# Side-chain replacements in a minibinder against TolC

The target was the outer membrane protein TolC from Pseudomonadota.

Target sequence: MRQAVAESERAREALEAAQLELGSRVYEQYRAMTEGALRISALEQAVRSAEQVVKSSRMSFKGGVRSIVDVLNAEQQHVTALRDLAQARYAYLLAQVRLQSLAGKDRWATVDQANAYLTP

Starting binder: MSKKKKGKISEEDLEEIQEELDSLLKILDSYNSIIDDFIEAYKKKLKKKKDDDDEEDDEEDIKVLKKFNKKFEEDKKIIKQIKKEIDEEEKQ

Predicted complex (target, then binder):
């Protein structure tokens, strides 16, 4: 009786500690995903802004008001923004997969199965 | 079609990003080609002209154009590295 109660209390404490650790890891991945979404939004704005600068620079170049260097600077900024956006989208997708894995039912089901084993 | 599996990025999403990166590589190749054409035009102008002032401006423009070619080649290297990382993630 007393030994079985003590083992039940240790199992509950181990389950509680595992749940807290998983919760902390899920929170960290949630933050990474939120920060990733903000980065994508900022880069989408940067792409739109760079595209307008390219259009303006090309028009000014055709009108003889700006040099080819101005056009090339604008083109470079546009390519950099597009590249950074693609990389940020990949990083965001990777963060989503990691969050789904940490929150996956297999981990919670394993904890639930261990708990069921300990309570005959 | 493959099964949907939690814990993996969908092949459709990865393919979409790869297509965007391939489009950027084509754009960068086009920029390098256009810049090479400008450099050749300036070199022809230099061979016909003998004014030192105009000649110095044209030589500086060639240097700037070559610098942009180098920048776009670096961009291609970065994009190819990103594509390689995505390919490696698919193989895990």
């Amino acid at each position: 009786m007393r030994q079985a109660v003590a083992e039940s209390e240790r199992a509950r404490e181990a389950l509680e500690a595992a749940q807290l650790e998983l919760g902390s890891r899920v929170y960290e991945q949630y933050r990474a995903m939120t920060e990733g979404a903000l980065r994508i939004s900022a880069l989408e704005q940067a792409v739109r802004s760079a595209e307008q600068v390219v259009k303006s620079s090309r028009m000014s170049f055709k009108g003889g008001v700006r040099s080819i260097v101005d056009v090339l600077n604008a083109e470079q900024q546009h390519v950099t923004a597009l590249r950074d956006l693609a990389q940020a989208r990949y990083a965001y997708l990777l963060a989503q997969v990691r969050l789904q894995s940490l929150a996956g039912k297999d981990r919670w089901a394993t904890v639930d199965q261990a708990n069921a084993y300990l309570t005959p | 079609m493959s099964k949907k599996k939690k814990g993996k990025i969908s092949e459709e999403d990865l393919e979409e990003i790869q297509e965007e990166l391939d489009s950027l590589l084509k754009i960068l190749d086009s920029y390098n080609s256009i810049i090479d054409d400008f450099i050749e035009a300036y070199k022809k102008k230099l061979k016909k002209k003998k004014d030192d002032d105009d000649e110095e401006d044209d030589e500086e423009d060639i240097k700037v154009l070559k610098k942009f070619n180098k920048k776009f080649e670096e961009d291609k290297k970065i994009i190819k590295q990103i594509k390689k990382e995505i390919d490696e993630e698919e193989k895990q």

All structures and binding outcomes described here were predicted by computation, and none was measured.

## 1. Candidate D75E

Binder D75, in helix 2, formed a hydrogen bond to target Q76 and a salt bridge with target R83. D75E was superior by the score and became the working design. Glutamate kept the salt bridge but hydrogen-bonded to target T80 instead. Its extra methylene probably placed the carboxylate more comfortably.

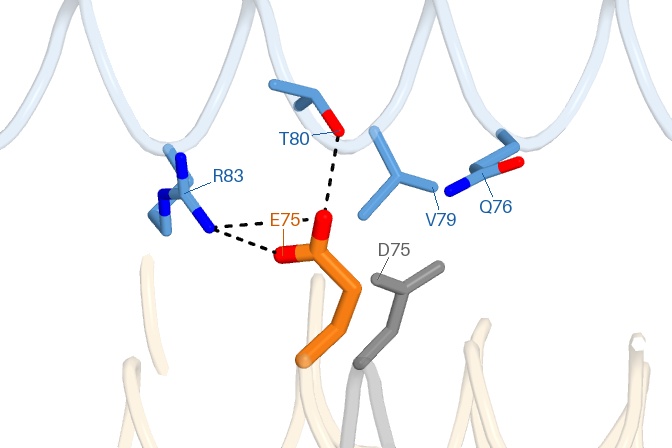
D75E beside target Q76, V79, T80 and R83, with the old side chain gray, the new one orange and target residues blue. Only one of the repeated predictions is pictured each time, with dashes for its possible hydrogen bonds; some don't hold up in repeat predictions, and the text doesn't count them.

## 2. Candidate I9V/V64F/L65A/K91N

Binder loop residue I9 lay against target Y90, L93, L94 and V97. In helix 2, V64 grazed target V69, L65 grazed target I68 and L72, and K91 had no lasting contact.

The candidate was inferior by the score and was dropped. F64 settled against target V69, but V9 kept only target L93 and V97, while A65 and N91 had no stable partners. Lost nonpolar coverage may have outweighed the gain, though no replacement was tested alone.

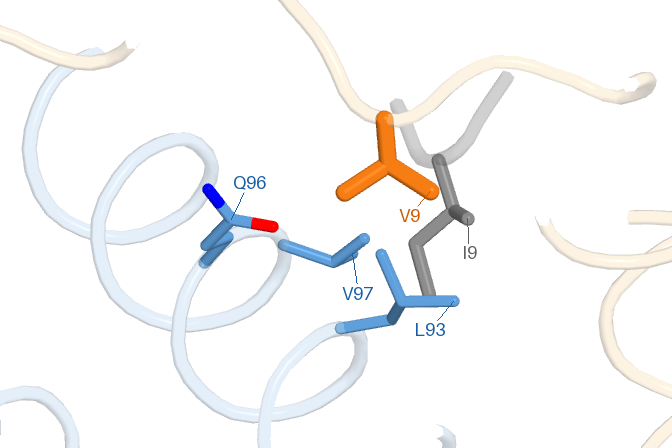
I9V near target L93, Q96 and V97, with the old binder overlaid on the new pose.

## 3. Candidate I9Y/L28R/F38Y/F68I

Binder I9 covered the patch around target L93. In helix 1, L28 touched target V79 and F38 touched target I68; in helix 2, F68 met target L72 and N73.

By the score, this combination was far inferior and was discarded. Y9 traded its packing for a hydrogen bond to target Q100. R28 stayed on target V79 and bonded to its backbone, Y38 kept its partner, and I68 added target Q76. Uncovering the nonpolar patch and putting a charge against valine were both plausible costs.

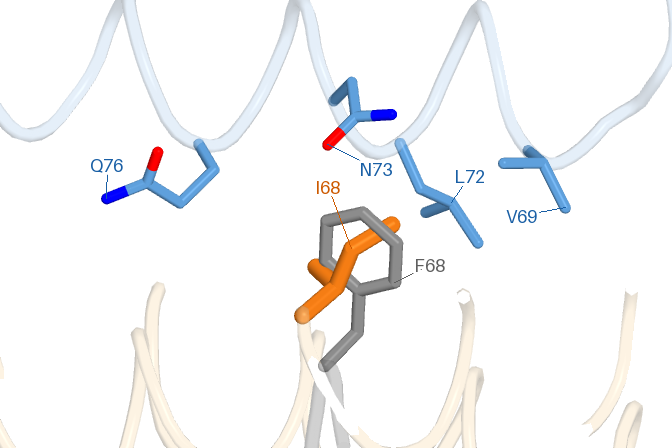
F68I beside target V69, L72, N73 and Q76.

## 4. Candidate I82L

Binder I82, in helix 2, rested on target R83 and Q87. Leucine proved superior by the score and joined D75E in the working design. It contacted target Q87 and Y90, suggesting that branching farther from the backbone helped it reach the aromatic ring. The gain came despite loss of the hydrogen bond from binder Y31 to target E75.

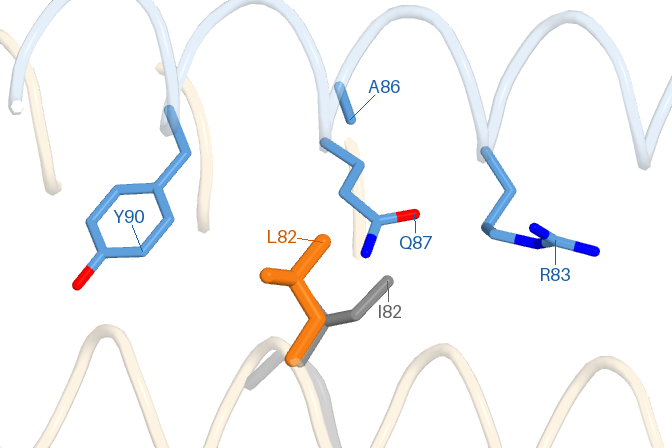
I82L beside target R83, A86, Q87 and Y90.

## 5. Candidate L14M

In helix 1, binder L14 leaned on target Y90. The replacement was inferior by the score, so leucine stayed. Yet M14 added target L93, binder E89 reached target L94, and binder Y31 regained its hydrogen bond. These contacts did not explain the decline.

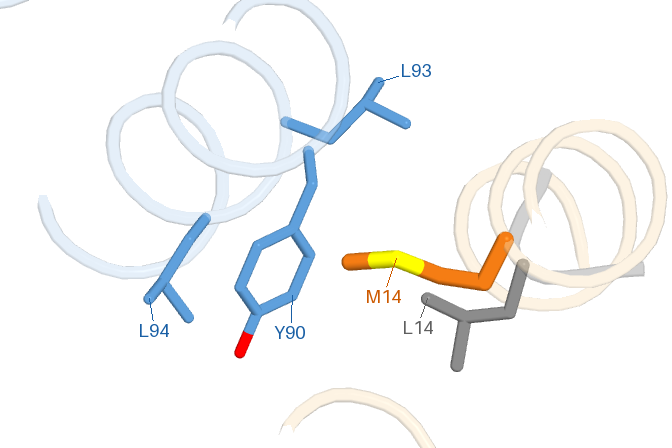
L14M near target Y90, L93 and L94.

## 6. Candidate L82V

Binder L82 spanned target Q87 and Y90. Valine was inferior by the score and was not kept. It touched only target Q87, and the return of binder Y31's hydrogen bond did not compensate. Isoleucine and valine both missed target Y90, supporting the inference that reaching this ring mattered.

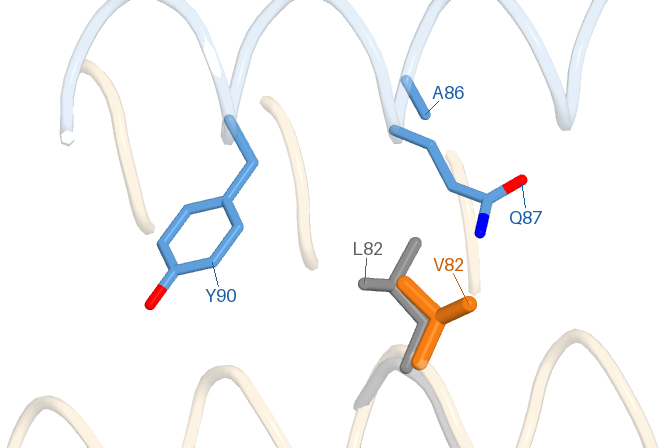
L82V beside target A86, Q87 and Y90.

## 7. Candidate I86L

Binder I86, late in helix 2, also touched target Y90. The score was essentially unchanged by I86L, and the working design stood. Leucine met the same ring, so this position appeared indifferent to where the side chain branched.

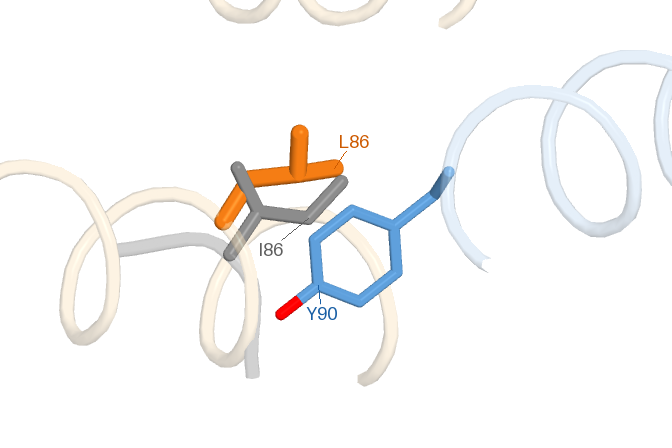
I86L beside target Y90.

## 8. Candidate L24I

Binder L24, in helix 1, sat against target L82 and R83. The candidate came out about level by the score and was not adopted. I24 kept only target L82, and binder I9 lost target V97. Meanwhile, binder F72 reached target E75 and binder E75 hydrogen-bonded to target Q76, perhaps offsetting those losses.

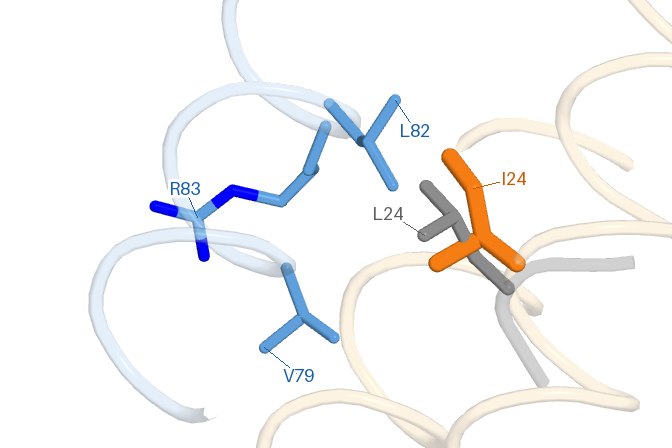
L24I near target V79, L82 and R83.

## 9. Candidate I27V/F68K/E75D/I86V

Binder I27, in helix 1, brushed target V79. F68 lay on target L72 and N73, E75 engaged target V79, T80 and R83, and I86 met target Y90.

This set was inferior by the score and was set aside. V27 and V86 kept their partners, but K68 exchanged packing for a hydrogen bond to target N73, and D75 retained only its salt bridge. Binder I17 and L21 also lost contacts. Aspartate probably contributed, given the first candidate, and losing the ring at binder position 68 may have too.

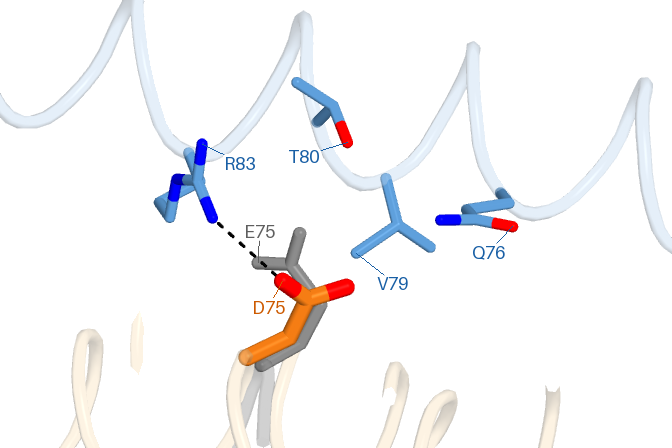
E75D beside target Q76, V79, T80 and R83.

## 10. Candidate I17L/I35A/I79S/I86V

In binder helix 1, I17 touched target R89 and Y90, and I35 touched target L72. In helix 2, I79 met target R83 and I86 met target Y90.

Superior by the score, this candidate became the working design. L17 lay on target A86 and Y90, and V86 kept target Y90. A35 had no stable contact, S79 only skimmed target R83, and binder L14 left target Y90. Elsewhere, binder E20 packed against target R89, while target H78 gained packing from binder I27 and a hydrogen bond from binder Y31. Smaller side chains may have let the helices settle differently, but no single replacement could be credited.

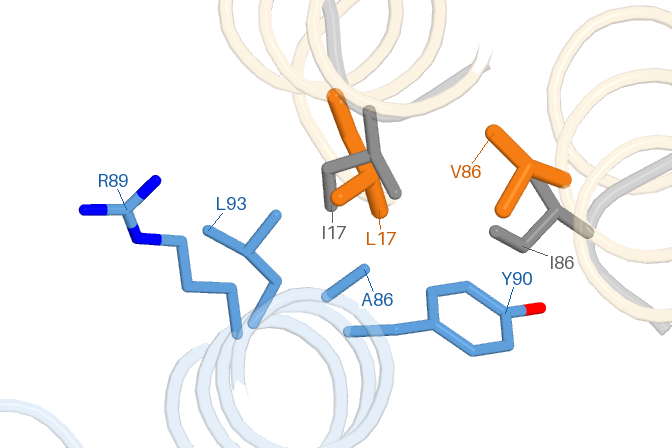
I17L/I86V near target A86, R89, Y90 and L93.

## 11. Candidate I78L

Binder I78, in helix 2, lay along target R83. Leucine was roughly equivalent by the score, so isoleucine remained. The contact persisted, suggesting that either isomer could cover the aliphatic part of the arginine.

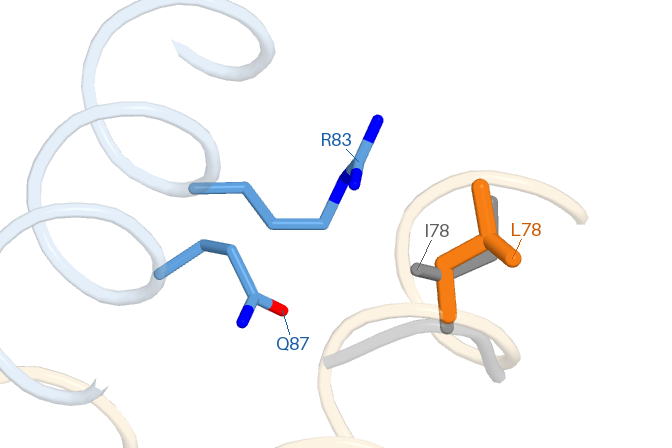
I78L beside target R83 and Q87.

## 12. Candidate E90M

Binder E90, near the end of helix 2, had no persistent target partner. E90M made no appreciable difference by the score and was not carried forward. Binder D61 lost contact with target I68, and methionine also found no partner, probably because this position lay outside the interface.

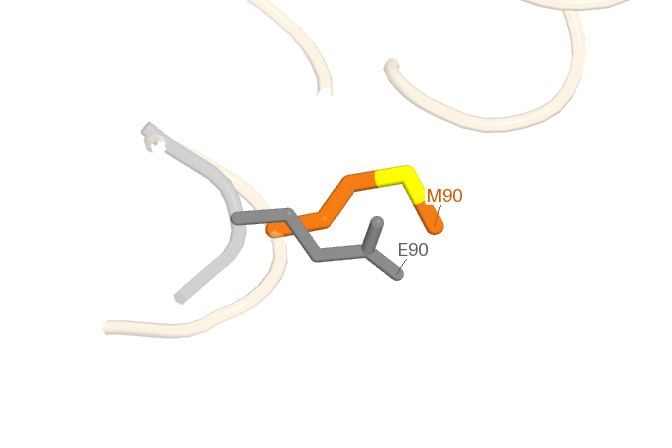
E90M, with no target residue close enough to draw.

## 13. Candidate D13F/E20Q/I27V/L65E

In binder helix 1, D13 touched target L93, E20 packed and formed a salt bridge with target R89, and I27 met target H78. In helix 2, L65 rested on target L72.

The result was far inferior by the score and was rejected. No reliable binding arrangement emerged, so new contacts could not be assigned. Removing a salt bridge and placing a charge beside leucine were possible causes.

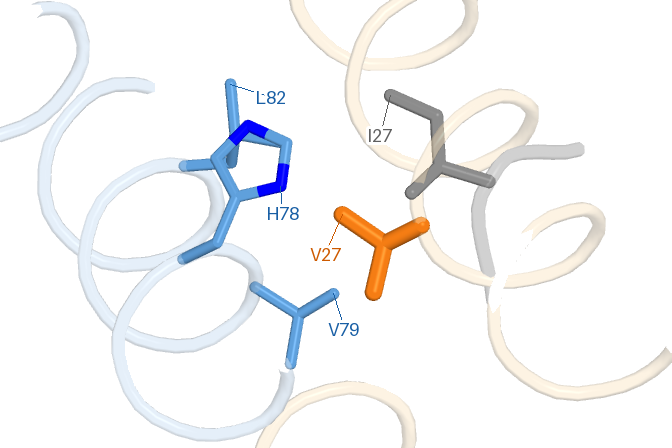
I27V near target H78, V79 and L82, with the variant overlaid on the earlier design's pose.

## 14. Candidate I27W

Binder I27 sat against target H78. Tryptophan was markedly inferior by the score, and isoleucine stayed. W27 kept that contact and added target L82, while binder D61 lost target I68. The bulky ring may have disturbed the seating of the helices, although the contacts hardly explained so large a decline.

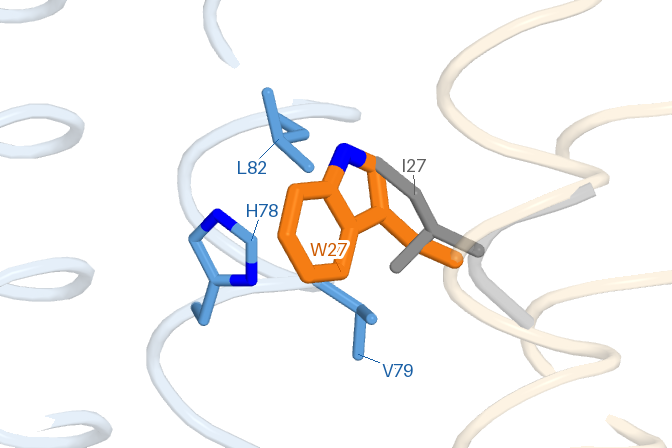
I27W beside target H78, V79 and L82.

## 15. Candidate F68Y/F72D/E85M/V86Y

Along binder helix 2, F68 covered target L72, N73 and Q76, and F72 covered target E75, Q76 and V79. Binder V86 rested on target Y90, which binder E85 only brushed.

By the score the candidate was greatly inferior, and it was dropped. The binder shifted: Y68 met target E75, M85 grazed target L93, Y86 moved to target Y92, and D72 approached the like-charged target E51. Lost aromatic packing and charge repulsion probably contributed, though the replacements' effects could not be separated.

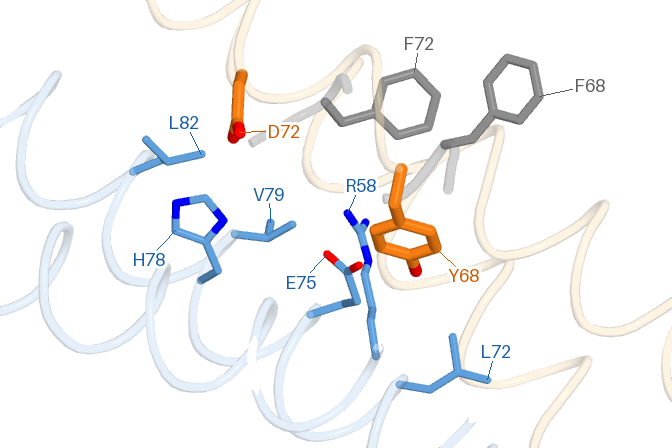
F68Y/F72D near target R58, L72, E75, H78, V79 and L82, with the old binder overlaid on the new pose.

## 16. Candidate I9M/L24M/F68M/E85L

Binder I9 contacted target Y90, L93, L94 and V97, and L24 contacted target V79, L82 and R83. F68 lay on target L72, N73 and Q76, while E85 skimmed target Y90.

These replacements were far inferior by the score, leaving the working design unchanged. M9 moved to target R89, Y92, L93 and Q96, M24 lost target V79, and M68 lost target Q76. L85 packed against target Y90, but binder D13, E20 and L21 lost packing. Flexible methionines may have fitted less precisely than the residues they replaced.

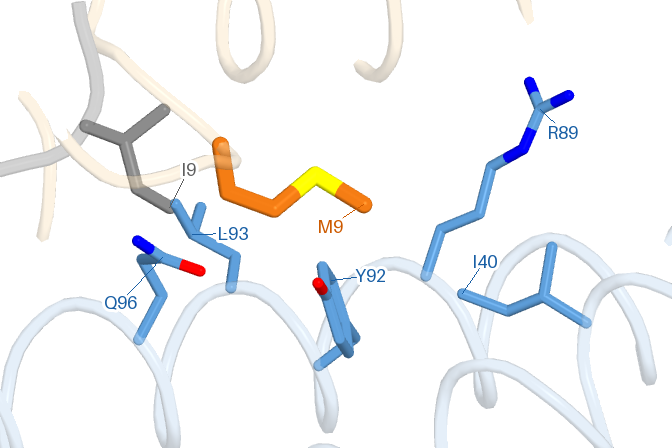
I9M near target I40, R89, Y92, L93 and Q96, with the old binder overlaid on the new pose.

## The final design and what the predictions favored

The best design was candidate 10, carrying I17L/I35A/D75E/I79S/I82L/I86V. It was far superior to the start by the score, with a confidently predicted interface.

Final binder: MSKKKKGKISEEDLEELQEELDSLLKILDSYNSIADDFIEAYKKKLKKKKDDDDEEDDEEDIKVLKKFNKKFEEEKKISKQLKKEVDEEEKQ

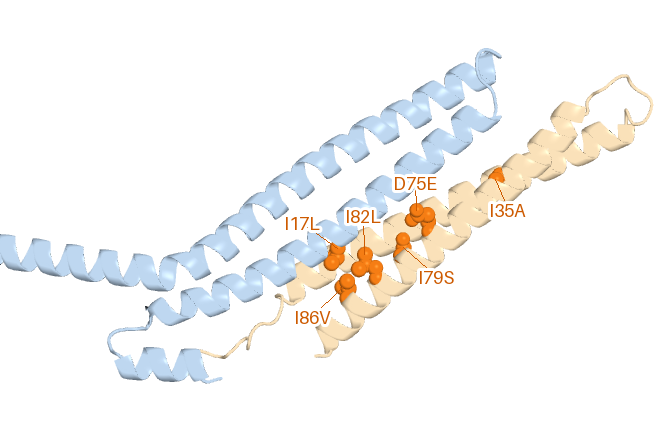
The final complex, with the target pale blue, the binder pale orange and side chains that differ from the start as orange spheres.

The predictions favored a largely nonpolar binder face with acidic partners for the target's arginines: E20 for target R89 and E75 for target R83. The clearest preferences were glutamate over aspartate at binder position 75, and leucine over isoleucine or valine at position 82.

Aliphatic binder residues I9, L17, L82 and V86 surrounded target Y90. Binder L24, I27, L28 and Y31 covered the region around target H78 and V79, while the rings of F38, F68 and F72 covered the stretch from target F61 to V79. Leucine and isoleucine were about interchangeable at binder positions 24, 78 and 86.

The predictions disfavored tryptophan at binder position 27 and methionine at 14, even though both added contacts. With less certainty, because these replacements came in groups, they also argued against replacing binder I9 or putting charges at the binder's nonpolar positions 28, 65, 68 and 72.